Q: The target is a YkgJ family cysteine cluster protein from Armatimonas sp. The site is mostly loops, mixing aromatic and other greasy side chains with charged groups and exposed backbone. How can a nanobody cover the greasy parts while satisfying the polar ones?

Target sequence: MAEPLRIIGETTEPQQSWTRFLERRSALEAEMLLEVCNGCDHCGTRCMAGFGVTQPEWEAVQAFLAEQPVTELERIEAQEKEVAWPGADEFDARVRYCRFRDMEKNRCSIYPVRPTICRLFGHTQWLPCPIEAVSSYPDSAATLWNAYRTEKRKPWEEWQEEENNGYMSNA

Starting nanobody: EVQLVESGGGLVQAGGSLRLFCAASGFNFGIYIMAWLRQAPGKRREWVALIYPFGDADYADSVKDRFTISRDNAKNTVSLQMNSLKPEDTAIYFCARIDLLEPPLWGQGTQVTVSS

Backbone model:
Amino acid sequence: MAEPLRIIGETTEPQQSWTRFLERRSALEAEMLLEVCNGCDHCGTRCMAGFGVTQPEWEAVQAFLAEQPVTELERIEAQEKEVAWPGADEFDARVRYCRFRDMEKNRCSIYPVRPTICRLFGHTQWLPCPIEAVSSYPDSAATLWNAYRTEKRKPWEEWQEEENNGYMSNA
Amino acid sequence: EVQLVESGGGLVQAGGSLRLFCAASGFNFGIYIMAWLRQAPGKRREWVALIYPFGDADYADSVKDRFTISRDNAKNTVSLQMNSLKPEDTAIYFCARIDLLEPPLWGQGTQVTVSS
């Protein structure tokens, strides 16, 4: 029987709490039908802007990006993420994809390190799999979400701006 | 069957408020951008507001700061709070489901009439 993910208060050190949370996330993911998700990176088909991530998640993404070929990083970053609604150009309205969506391949360019919110697709009732490849496992995902939703989260751009401003402020 | 059913329209005096509702069924509501569009008599349909699955929202300039879009993914509903209504807000209002890969779908609409 899988033990629920522990909620805030088990670990008294902030770094230890986040490390423990991420380790618990991995254990809960192993109980989901992760074989489909691990071999399927199609969540990027509908990967949108409009969510925040925690600081450790932002740092994990930065570490992953540092290991990627510069030409790939430049290719992804050069792609326009704000697009007209498909088949509805007359409205002059735009929607925003996630900055890490590969618009050429329709895939997430950071799939191995995608944040917790992106891993909930298909494993909660309120956030179904965008391609219906994964059955829900609500108990484990509900516990994970309850722990995650209380964490401080900011959009990618806000973390980047804070790093830029903090570095320059400390210089 | 995919359905979007709008309600809450009616007659209201200028300066008044009205709240529209949209009930959605027949699809995985939580992964879609939802939107409100409107069409005034003799005019083309225009977008009003949209809301991302996690609650971030964008608005047309003409309604910014007066209208608020919200969603309840547990109830499969989206709503539009309309404040400080003006006669030029008179239109049929449509709820829409926006998919990033396919054209939007929308409902039958609900009439909003703002009298001077």

A: Comparing mutants with the current lead, initially this starting design, offers clues. Every structure here is computed, and every verdict on binding is a prediction from a modeled interface, not a measurement. Numbering runs sequentially along each chain, without an antibody scheme, and changes are always in the binder.

Q: What happens with I to L at position 33 and Y to Q at position 52?

A: The mutant scores below the current lead. In CDR1, I33 lies against target M48 and V95; in CDR2, Y52 touches target M48 and R96 and hydrogen-bonds to the R96 backbone. The mutant has no reliable placement, so its contacts are unknown.

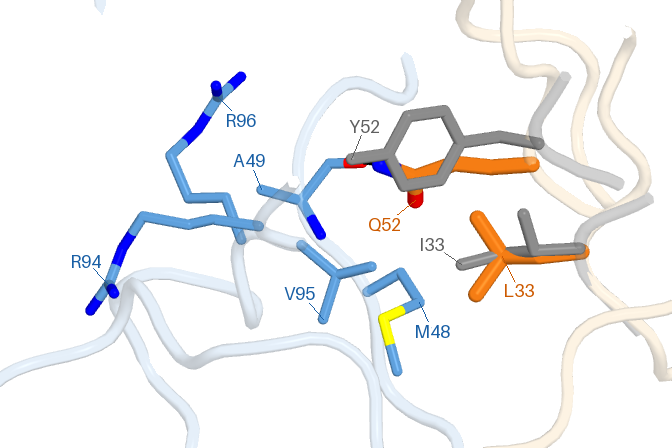
Positions 33 (I to L) and 52 (Y to Q) near target M48, V95 and R96, with old side chains gray, new ones orange and target residues blue. Only one of the repeated predictions is pictured each time, with dashes for its possible hydrogen bonds; the description keeps to bonds found in a majority of the models.

Q: And N to H at position 28, with E to I at position 102?

A: It scores about level, and the lead stays. The pose shifts: CDR1 residue 28 trades target P128 and a hydrogen bond to E132 for W126 and W145. In CDR3, residue 102 loses a faint contact with target P86.

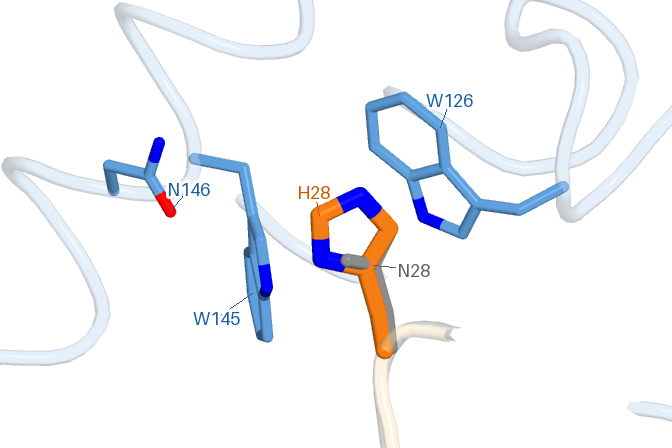
N to H at position 28 near target W126 and W145, with the old binder laid onto the new pose.

Q: What about I to L at position 31 and Y to F at position 52?

A: It comes out far behind in the prediction. I31 normally nestles against target F121, P128 and P130. Altered branching there, or removal of the Y52 hydroxyl, might matter, but the mutant's pose is too uncertain to tell.

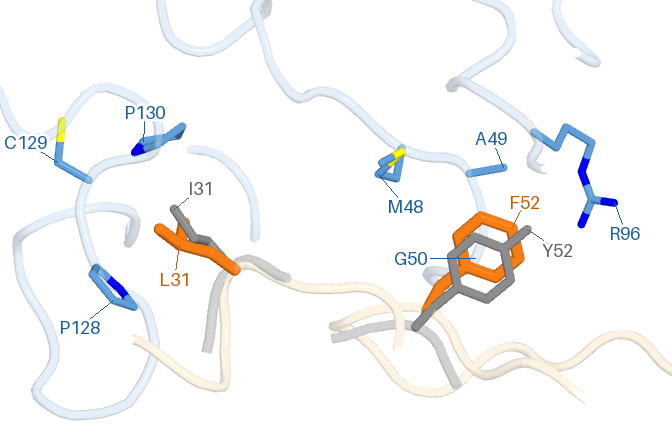
Changes at 31 (I to L) and 52 (Y to F), with target M48, R96, P128 and P130.

Q: How do N to K at position 28 and L to D at position 100 fare?

A: Together they are predicted to improve binding, and this becomes the lead. K28 keeps contact with target P128 and turns the E132 hydrogen bond into a salt bridge. In CDR3, D100 gives up leucine's contacts with target M48, V95 and Y97, but touches P86 and forms a salt bridge with R46. Charge matching plausibly helps, though neither change is isolated.

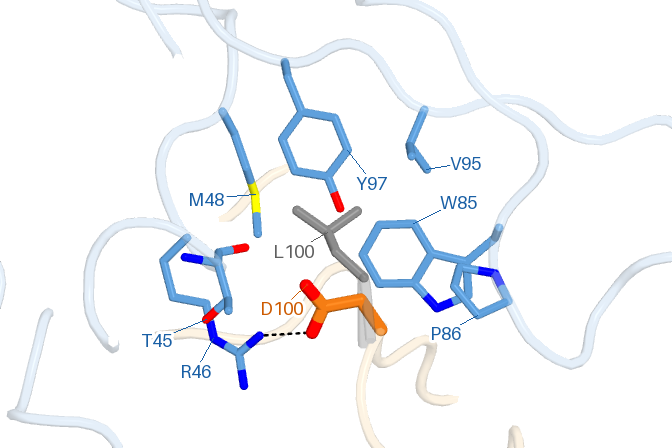
L to D at position 100, with target R46, M48 and P86.

Q: Suppose we take Y to D at position 32 and D to S at position 100?

A: That is predicted to destabilize the complex greatly. Y32 only grazes target R46, whereas D32 forms a salt bridge with it. But S100 loses its own bridge to R46, and binder K28 loses target P128 and E132. The new bridge apparently cannot compensate.

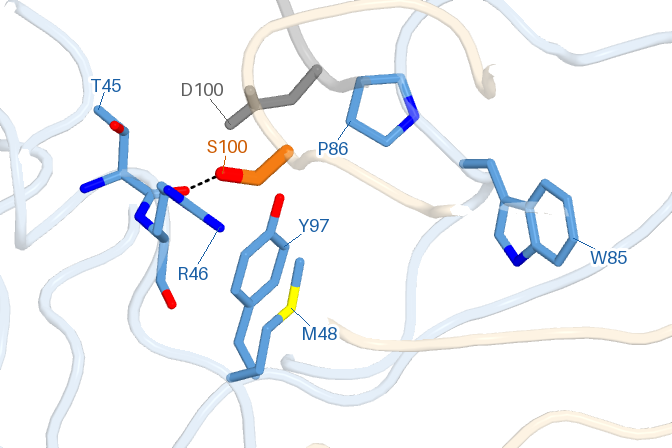
D to S at position 100, with target T45, R46 and P86.

Q: What of D to G at position 56 and P to V at position 104?

A: The pair is superior by the score and is carried forward. G56 in CDR2 surrenders a salt bridge to target R96 but makes a backbone-to-backbone hydrogen bond with G50, and binder Y52 gains target A49 and G50. In CDR3, residue 104 moves from target G87 to W85. Glycine may let the loops sit closer, although valine could also contribute.

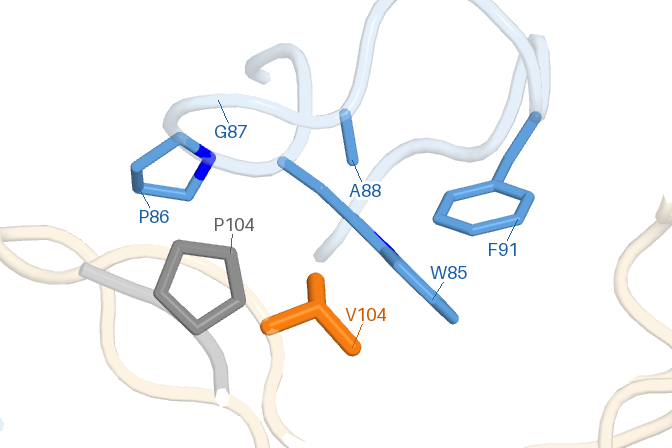
P to V at position 104, with target W85, G87 and F91.

Q: And P to M at position 53, with L to K at position 101?

A: The prediction is essentially unchanged, as is the lead. M53 keeps proline's contact with target M48 and adds R46. In CDR3, L101 has no consistent partner, and K101 merely brushes target P86.

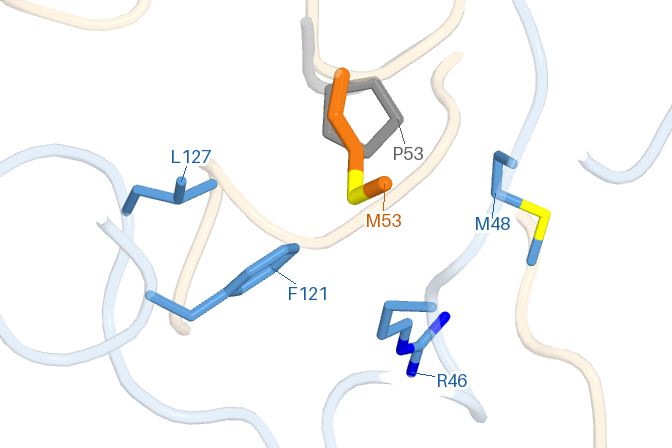
P to M at position 53, with target R46 and M48.

Q: What follows from G to I at position 30 and L to F at position 101?

A: Binding is predicted to be impaired. Where G30 skims target W126 and L127, I30 rests against both and P128; F101 just grazes target H42. The added contacts do not explain the decline.

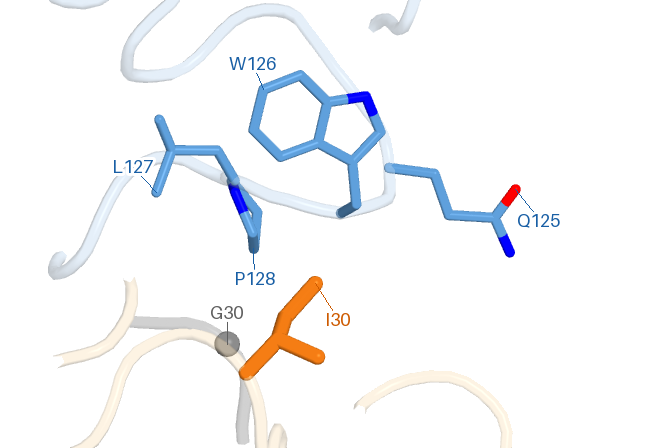
G to I at position 30, with target W126, L127 and P128.

Q: How about Y to Q at position 52 and D to Y at position 99?

A: This scores far below the lead. Q52 keeps target M48 and hydrogen-bonds to the A49 backbone, but loses G50 and R96. Y99 in CDR3 still touches target R46, without aspartate's salt bridge. Binder G56 also loses its backbone bond, so several polar losses probably add up.

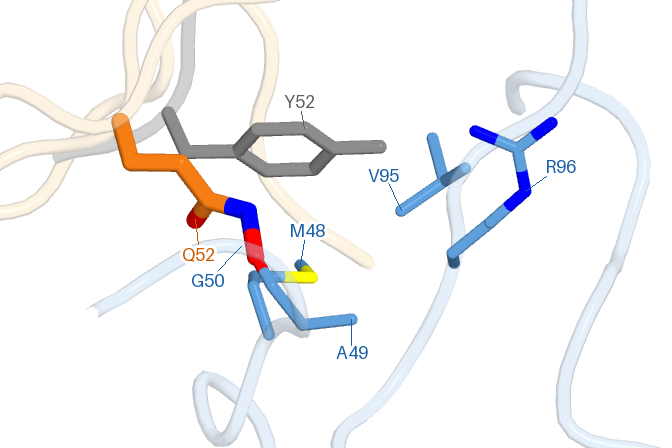
Y to Q at position 52, with target M48, A49 and R96.

Q: And Y to L at position 52, with L to Y at position 101?

A: By the score, it is greatly inferior. L52 retains target M48 and A49 but loses G50 and R96, including the hydrogen bond, and binder D58 loses a salt bridge to R96. Y101 hardly reaches target T45. Greasy bulk alone seems a poor substitute for Y52.

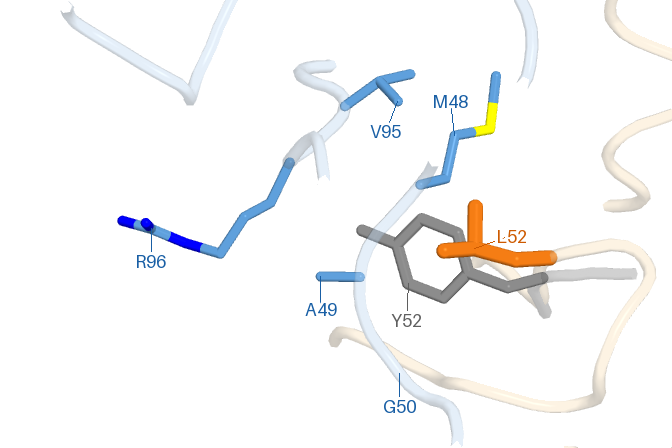
Y to L at position 52, with target M48, A49, G50 and R96.

Q: What about I to F at position 31 and Y to F at position 52?

A: A large impairment of binding is predicted. In the lead, I31 fits against target F121, P128 and P130, and its backbone hydrogen-bonds to R46. A ring might crowd that spot, and F52 lacks the hydroxyl for bonding to target R96, but no dependable pose emerges to test either idea.

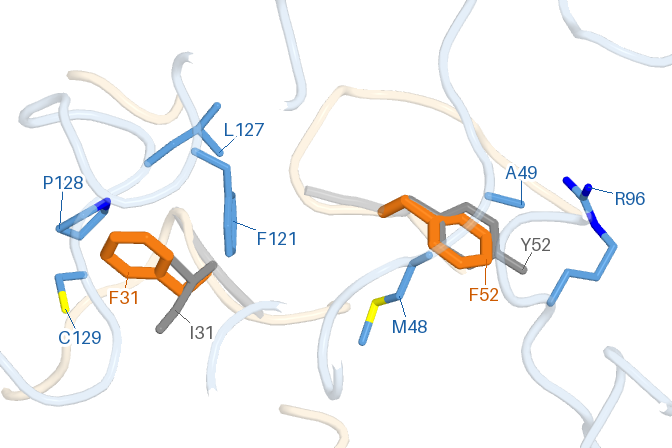
Changes at 31 (I to F) and 52 (Y to F) near target R96, F121 and P128, with the mutant laid onto the earlier pose.

Q: What does F to A at position 54 do, alongside E to G at position 102?

A: It comes out roughly even, leaving the lead in place. F54 in CDR2 sits among target F51, I117, F121 and L127, while A54 only brushes the first two. Residue 102 grazes target P86 either way. Contacts around target W85 rearrange, but why losing the ring costs so little is unclear.

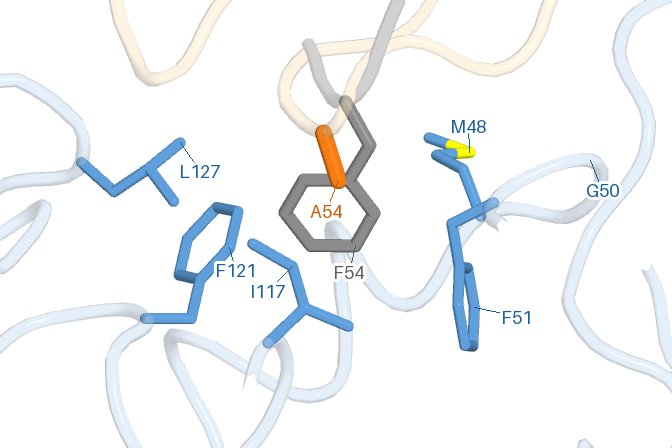
F to A at position 54, with target F51, I117, F121 and L127.

Q: And L to M at position 50, with Y to I at position 52?

A: The mutant falls far behind in the prediction. CDR2 residue 50 switches from target W85 to V95. I52 keeps only target M48, and the backbone bond between binder G56 and target G50 disappears, suggesting a looser fit along this loop.

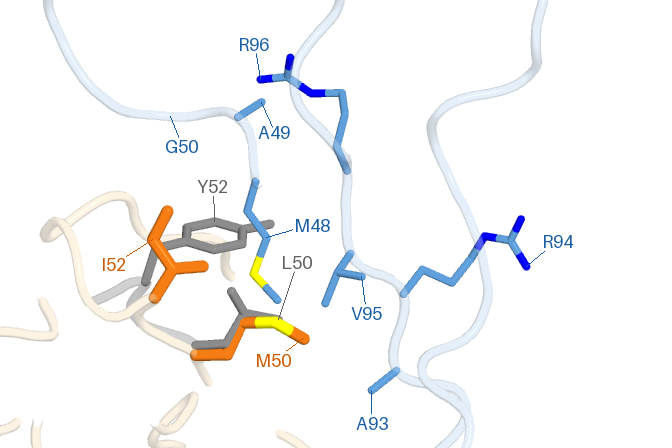
Changes at 50 (L to M) and 52 (Y to I), with target M48, G50, V95 and R96.

Q: How do Y to R at position 52 and D to E at position 99 compare?

A: They are predicted to destabilize the complex severely. Arginine would put positive charge near target R96, and glutamate lengthens the side chain that pairs with target R46. Either could disturb the fit, but the model cannot place this mutant with confidence.

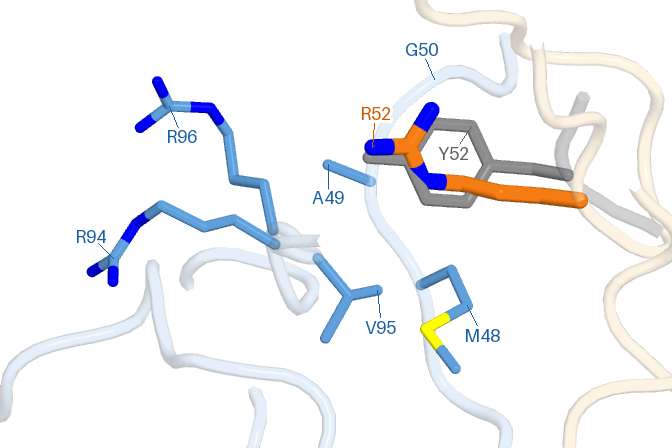
Y to R at position 52, with target M48, R94 and R96.

Q: What about Y to W at position 52 and G to F at position 56?

A: It scores far below the lead. Both changes add bulk where Y52 and G56 closely approach target G50. Crowding is plausible, but remains a guess without a trustworthy pose.

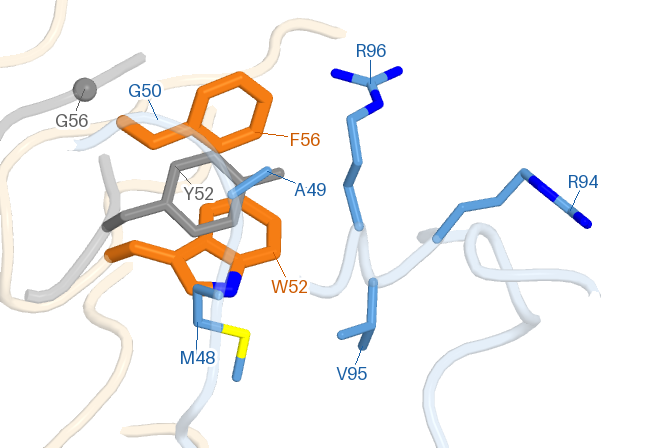
Changes at 52 (Y to W) and 56 (G to F), with target A49, G50 and R96.

Q: And I to L at position 98, with L to K at position 101?

A: This comes out ahead in the prediction and takes the lead. L98 in CDR3 touches target W85, as isoleucine does, and K101 brushes P86. Binder I33 gains W85 while binder A35, L37 and L50 lose it, and framework W47 gains target F91 and D92. Since K101 also appears in a level mutant, repacking by L98 is the likelier cause, though unproven.

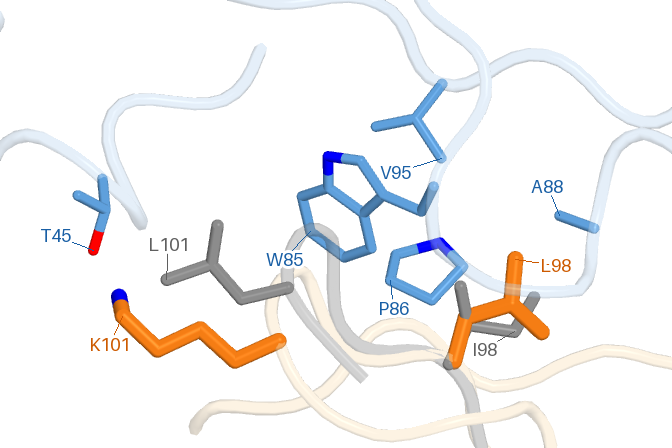
Changes at 98 (I to L) and 101 (L to K), with target W85 and P86.

Q: What happens with K to N at position 28 and D to L at position 100?

A: Restoring these starting residues is predicted to impair binding sharply. N28 keeps target P128 but loses the E132 salt bridge and a hydrogen bond to the C129 backbone. L100 touches target W85 and Y97 but cannot pair with R46 as aspartate does. This supports the value of the two charges together.

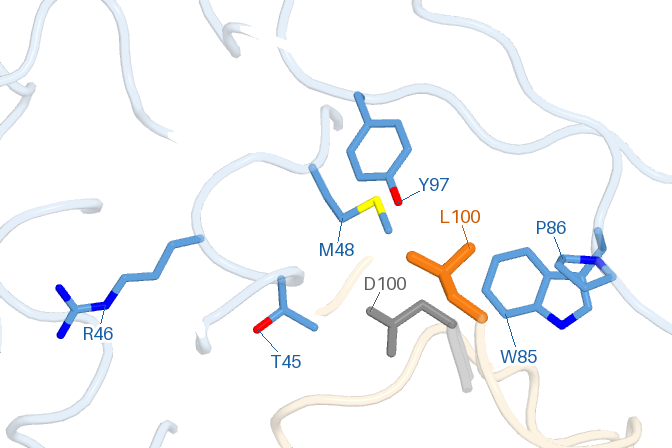
D to L at position 100, with target R46, W85 and Y97.

Q: Which design is best overall?

A: The one carrying K28, G56, L98, D100, K101 and V104. It scores far above the start, with a confidently modeled interface.

Final nanobody: EVQLVESGGGLVQAGGSLRLFCAASGFKFGIYIMAWLRQAPGKRREWVALIYPFGGADYADSVKDRFTISRDNAKNTVSLQMNSLKPEDTAIYFCARLDDKEPVLWGQGTQVTVSS

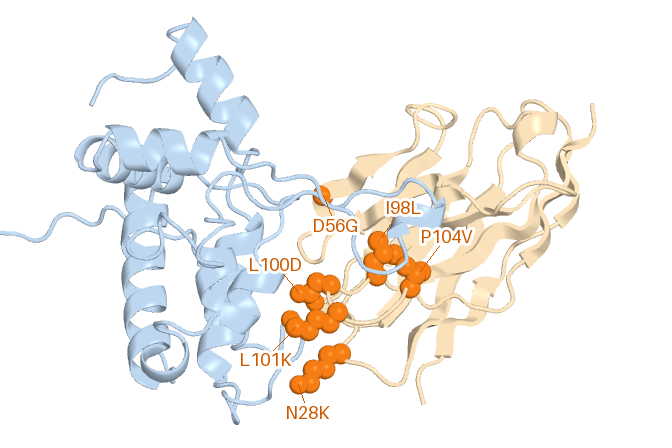
The final complex, with the target pale blue, the binder pale orange and side chains differing from the start as orange spheres.

Q: So what does this target want from a binder?

A: The predictions favor complementary charges: binder K28 for target E132, D99 and D100 for R46, and D58 for R96. They favor tyrosine at 52, offering both a ring and a hydrogen bond to the target R96 backbone, with glycine at 56 beside target G50. Hydrophobic side chains complete the interface: binder I31 against target F121, P128 and P130; I33 and L98 against W85; and V104, with framework L37, W47 and W106, against F91. Positions 53, 54, 101 and 102 appear more tolerant.

The predictions argue against removing the acids facing target R46, adding bulk at binder 30, 31 or 56, and replacing Y52. Every mutant lacking that tyrosine scores below its lead, although, as throughout, a second change accompanies each replacement.